# Recognition of a Nocardia recombinase by a helical minibinder

The target, a tyrosine-type recombinase/integrase from Nocardia or possibly one domain of it: MGATTADIDDETTLPLAVHIEQFLTDLANANRPANTLRAYRGDLTGFAEHVDGGIDGVTVAAVRGFLSGIADLAPATRKRKRAAVAAFCRWAVRHDLLAANPMDKVDTITVPKTLPRPAPAADIAKVFAAICARRPRKDVALDVLRDRVLFETAYVCGARASEVCELYVEDFDLRLDDEHVRLHGKGGTVRTVLLDDRGYVAMLRLYLDRTGYTAGPMFGAGARTGDSG

The starting binder, 76 residues long: SNPLGDLKLSEEKIKFLAENNKEYQKVVKEYFKELEKNGGSSNSPEAKKLGEKMMEIMNIMFDFLLEQFLKQQAAQ

The site was mostly helical, with a neighboring loop bearing Leu176. The binder's first helix lay across the target's Arg198, Gly199, Ala202 and Arg205, its connecting loop reached Asp209, and its second helix met Val144, Met203 and Leu206. Throughout, residues numbered above 100 belong to the target and all others to the binder.

The structures and binding effects described here, however reasonable, were computed rather than measured. Each variant was made from, and compared with, the best design so far, called the reference.

## Helix 1 and the surface around Gly199

With G5A and V28I, predicted affinity was much lower. Position 5 had no steady target contact in either form. Val28 had rested against Arg198, Gly199 and Ala202, whereas Ile28 no longer reached Gly199. The binder shifted, bringing Phe62 against Ile131 but separating Tyr24 from Gly199 and Met58 from Met203. An extra methyl group may have crowded a close fit, although G5A could also have contributed.

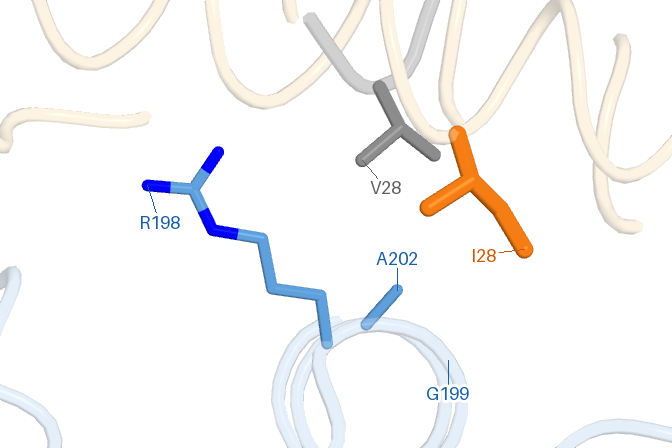
V28I beside the target's Arg198, Gly199 and Ala202, with the old side chain gray, the new one orange and target residues blue. Throughout, dashed lines are the polar contacts of just the one model drawn; the discussion ignores those that don't recur across predictions.

Y24H was predicted to be strongly deleterious. Tyr24 had covered Gly199 and hydrogen-bonded to its backbone, but His24 made no lasting contact, and the binder moved. Glycine leaves the surface of a helix exposed, and the smaller, more polar imidazole was probably a poor cover for it.

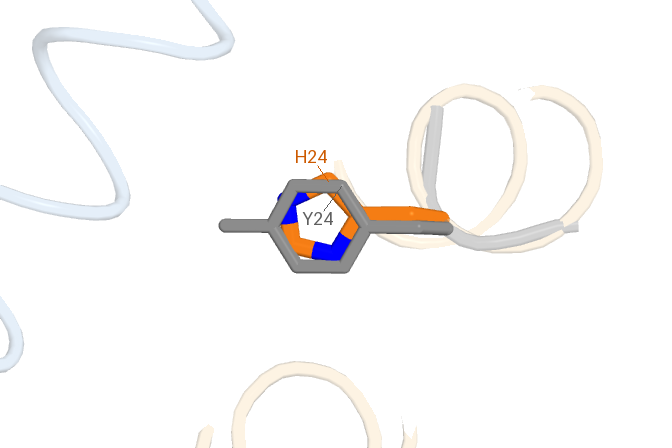
Y24H, with the old binder laid onto the new pose and no target residue near enough to draw.

S1W and L4M together were predicted to be neutral. Neither Ser1 nor Trp1 engaged the target, and Met4 gave up the faint contact of Leu4 with Phe128. The binder shifted and Phe32 left Ala202, without apparent net cost.

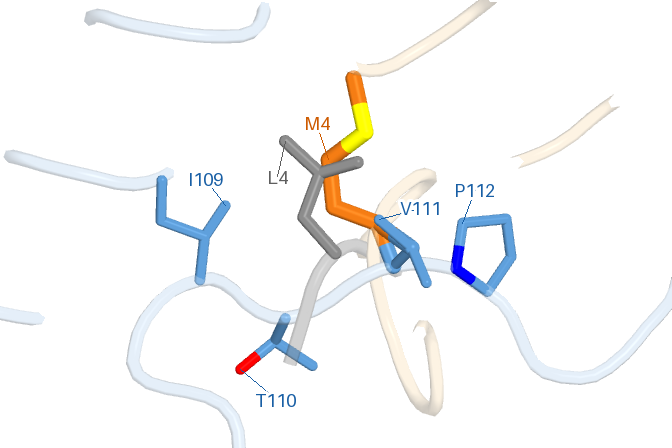
L4M near the target's Ile109, Thr110, Val111 and Pro112, with the old binder laid onto the new pose.

The variant carrying V28A and L35M had far lower predicted affinity, and it could not be placed reliably on the target. Alanine presumably left a gap where Val28 had met Arg198, Gly199 and Ala202, while flexible methionine may have supported Arg205 less well than Leu35. Their shares in the loss could not be separated.

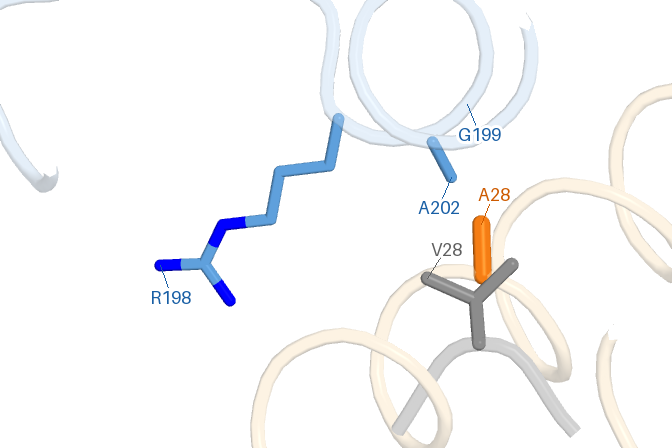
V28A with the target's Arg198, Gly199 and Ala202.

Combining F32Y with M54L lowered predicted affinity. Phe32 had lain among Leu176, Arg198, Val201 and Ala202, but Tyr32 kept only Leu176 and Arg198. Position 54 moved from Ala202 to Leu206, which Met55 lost as the binder shifted. The added hydroxyl may have suited this largely nonpolar hollow poorly, or the branched leucine may have disturbed helix 2.

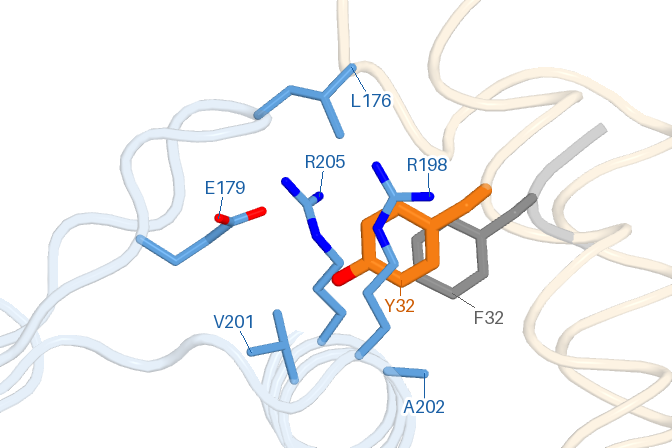
F32Y among the target's Leu176, Glu179, Arg198, Val201, Ala202 and Arg205.

For L35D with D63Q, the prediction was strongly deleterious, and the binding arrangement became uncertain. Asp63 had made no steady contact, whereas Leu35 had leaned on Arg205. Aspartate might seem a natural partner for arginine, but it is short, favors helices less than leucine and offers little to arginine's hydrocarbon stem. That was a plausible cause, though it was not isolated.

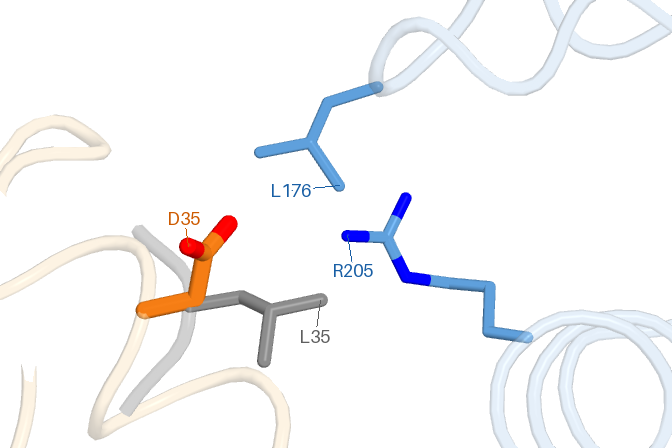
L35D near the target's Leu176 and Arg205, with the variant laid onto the reference pose.

## The N-terminal loop and the length of helix 1

N2F and Q25H left predicted affinity essentially unchanged. Phe2 reached Ala133 where Asn2 had found no partner, and His25 grazed Gly199 as Gln25 had. The binder shifted and Phe69 met Cys132, but these peripheral additions brought no evident advantage.

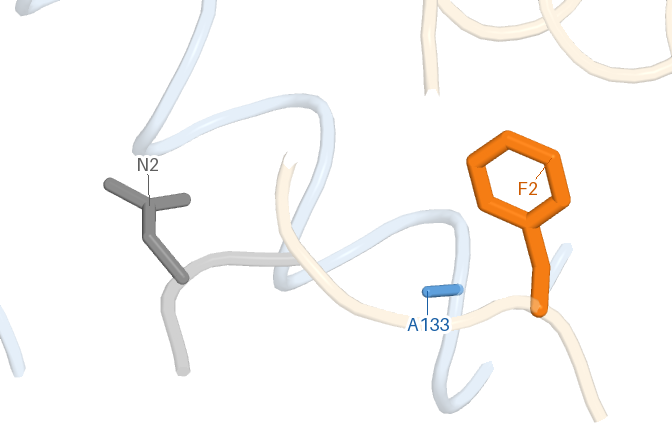
N2F beside the target's Ala133, with the old binder laid onto the new pose.

Y24A reduced predicted affinity sharply and left no dependable model of the complex. The substitution removed both the ring over Gly199 and the hydroxyl bonded to its backbone. Like the histidine variant, it suggested that this position needed a substantial side chain, without showing which part of tyrosine mattered.

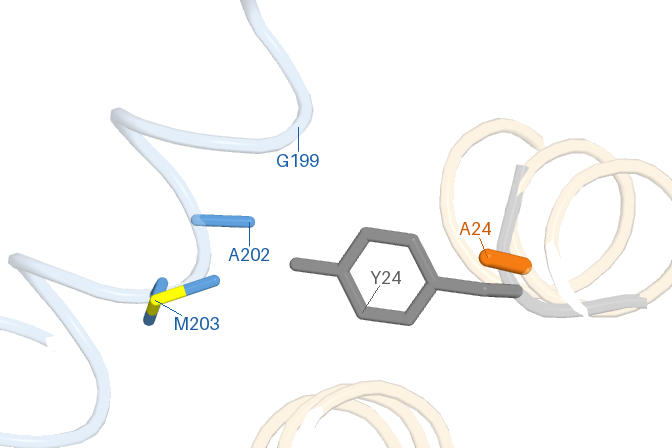
Y24A near the target's Gly199, Ala202 and Met203, with the variant laid onto the reference pose.

The prediction for E36Q was neutral. Gln36 kept the contact with Leu176 but lost the salt bridge from Glu36 to Arg198, and the binder shifted. Ion pairs at the edge of an interface compete with water, which may explain why this charge seemed dispensable.

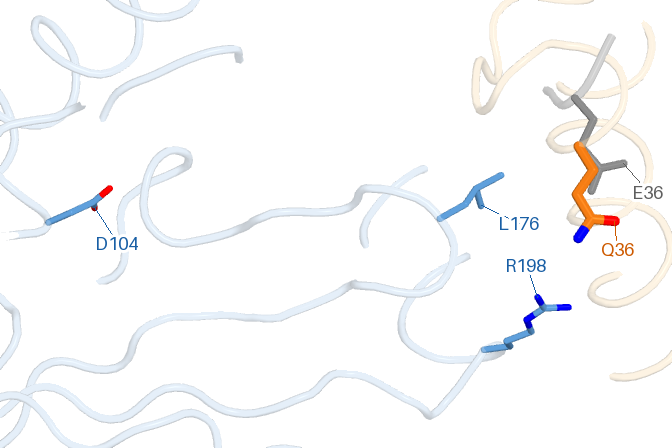
E36Q with the target's Asp104, Leu176 and Arg198.

Pairing Y31I with L70Y gave much lower predicted affinity and no trustworthy placement of the binder. Tyr31 had spanned Ala202 and Arg205, while Leu70 had no regular target partner. A short, branched side chain probably could not replace the flat ring against arginine, although an effect of Tyr70 was not excluded.

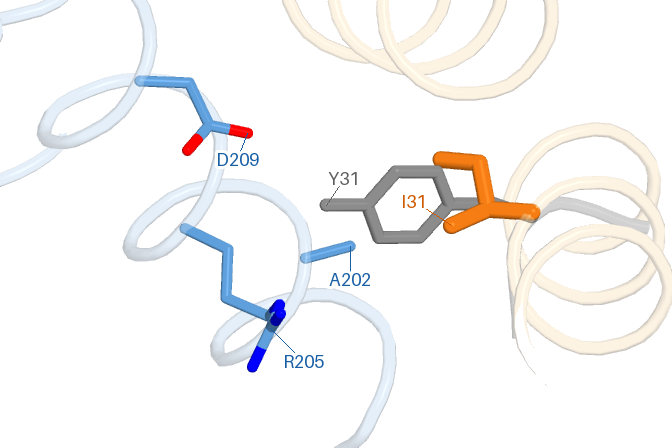
Y31I near the target's Ala202, Arg205 and Asp209, with the variant laid onto the reference pose.

## Helix 2 and the surface around Phe128 and Phe151

With G5L and F62W, predicted affinity was higher. Leu5, like Gly5, stayed clear of the target. Phe62 had touched Val144, and Trp62 extended this contact to Arg148 and Phe151, while Phe69 gained Cys132. The broad indole, well suited to both arginine and aromatic neighbors, was the likelier source of the gain, though an indirect effect of Leu5 remained possible. This variant became the reference, with both substitutions carried forward.

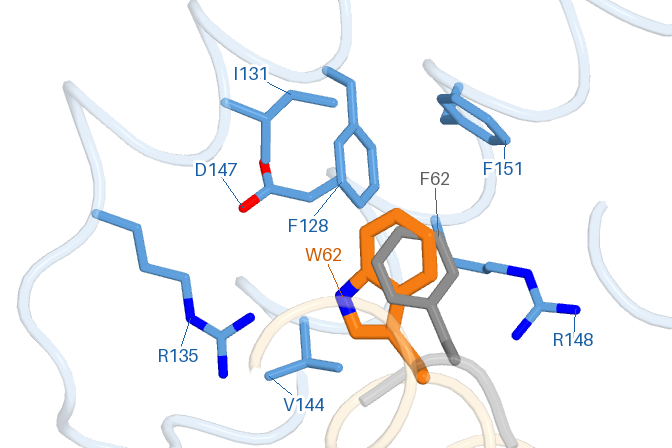
F62W among the target's Phe128, Ile131, Arg135, Val144, Asp147, Arg148 and Phe151.

P3F and F69W together were predicted to be beneficial. Phe3 lost the contacts of Pro3 with Ile124 and Tyr155, and Leu4 left Phe128. Trp69 kept Phe128 and exchanged Cys132 for Ala125. The larger ring may have covered this nonpolar patch better, but the contacts alone did not explain the gain. Both substitutions entered the reference.

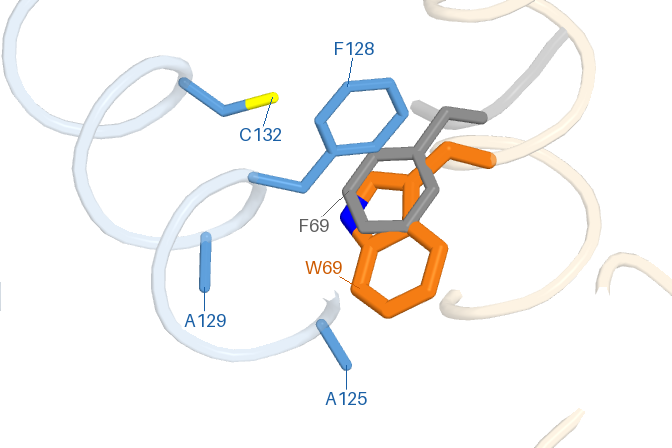
F69W beside the target's Ala125, Phe128, Ala129 and Cys132.

## The helix 1 contacts from Leu176 to Arg205

L4A with F32M was predicted to be deleterious. Ala4 gained Tyr155, but Met32 touched Arg205 instead of the Leu176, Arg198 and Val201 contacted by Phe32. Tyr31 also lost Arg205, and the salt bridge between Glu36 and Arg198 broke. Since E36Q had shed that bridge without predicted cost, the vacated hollow was the more likely problem.

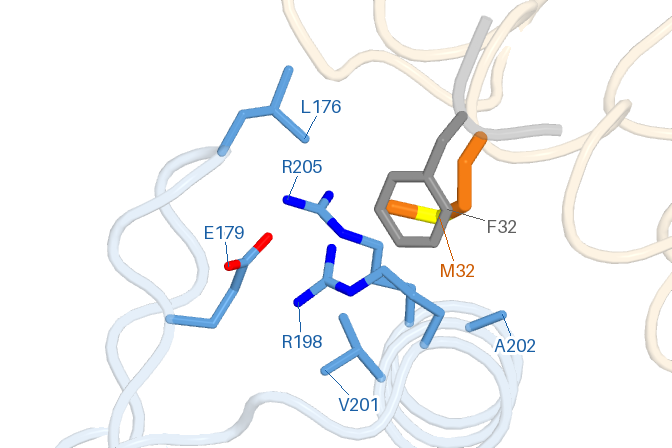
F32M among the target's Leu176, Glu179, Arg198, Val201, Ala202 and Arg205.

Introducing Y24F and L66K made little difference to predicted affinity, so the reference was retained. Phe24 lacked the hydrogen bond to Gly199 but still covered Gly199 and Met203. Lys66 kept the contact of Leu66 with Phe128 and added Cys132, while Trp62 again reached Val144. Unless those gains masked a loss, the benzene ring mattered more than the hydroxyl at position 24, a reading that also fitted the histidine and alanine variants.

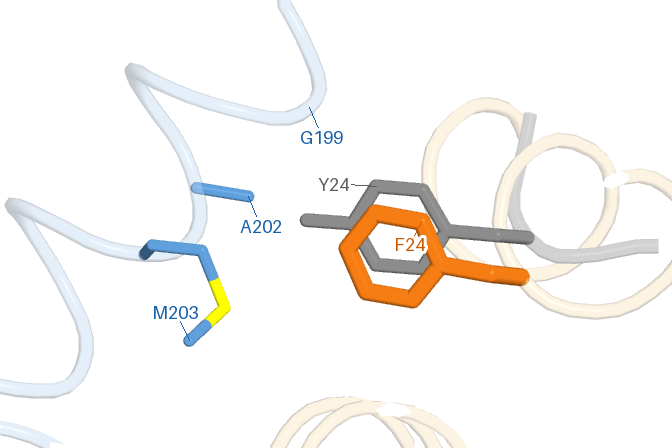
Y24F with the target's Gly199, Ala202 and Met203.

V28L with Y31L brought a large fall in predicted affinity, and the position of the binder could not be established. Both original residues had met Ala202, with Val28 also reaching Arg198 and Gly199, and Tyr31 reaching Arg205. The leucines preserved hydrophobic character, so the loss probably reflected shape at one or both positions.

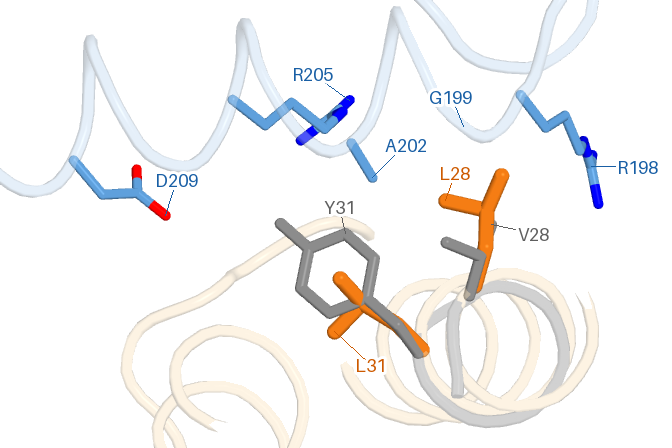
V28L and Y31L near the target's Arg198, Gly199, Ala202, Arg205 and Asp209, with the variant laid onto the reference pose.

## The connecting loop and the middle of helix 2

S42G was predicted to be neutral and was not carried forward. The hydrogen bond from Ser42 to Asp209 disappeared, and Gly42 only brushed Arg205. That loop interaction apparently contributed little, perhaps because water could replace it.

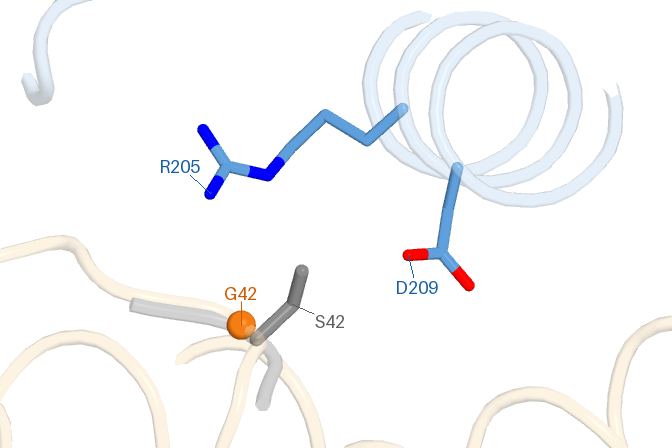
S42G near the target's Arg205 and Asp209.

M58H raised predicted affinity. His58 retained the contacts of Met58 with Arg148 and Met203 and, in place of a backbone hydrogen bond to Arg148, lay against Glu152 and hydrogen-bonded to it. Met55 gained Met203 and Arg210, although Glu36 came close to the like-charged Asp177. Imidazole probably suited this mixed surface because it could both fill space and satisfy a carboxylate. The variant became the reference.

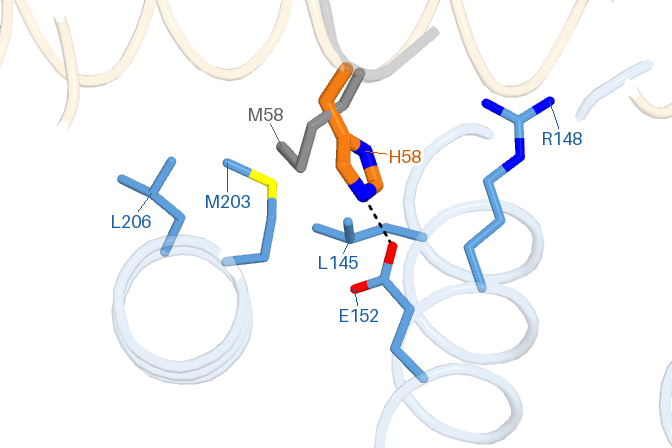
M58H among the target's Leu145, Arg148, Glu152, Met203 and Leu206.

## The interface as a whole

The best design carried P3F, G5L, M58H, F62W and F69W. Its predicted affinity was far higher than that of the starting binder, and its interface was modelled with confidence.

Its sequence was: SNFLLDLKLSEEKIKFLAENNKEYQKVVKEYFKELEKNGGSSNSPEAKKLGEKMMEIHNIMWDFLLEQWLKQQAAQ

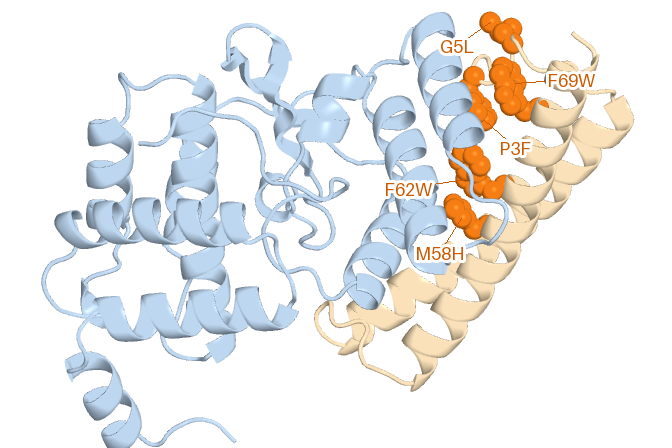
The final complex, with the target pale blue, the binder pale orange and side chains that differ from the start shown as orange spheres.

On helix 1, the predictions favored a close nonpolar fit: tyrosine or phenylalanine at 24 over Gly199, compact valine at 28, tyrosine at 31 across Ala202 and Arg205, phenylalanine at 32 beside Leu176 and Val201, and leucine at 35 against Arg205. Only position 24 was tested alone, so the other preferences were less certain.

On helix 2, they favored histidine at 58 as a hydrogen-bonding partner for Glu152, and tryptophans at 62 and 69 against Arg148, Phe151 and Phe128, although each tryptophan arrived with an N-terminal substitution. In the final model, Met54 and Met55 covered Leu206, Trp62 also bonded to Glu152, and Asn59 and Asp63 engaged Arg148.

The peripheral polar bonds of Glu36 and Ser42 appeared individually optional. What the predictions suggested avoiding was disturbance of the helix 1 face: a smaller side chain at 24, resizing valine at 28, removing the ring at 31 or 32, adding a hydroxyl at 32, or placing an acid at 35.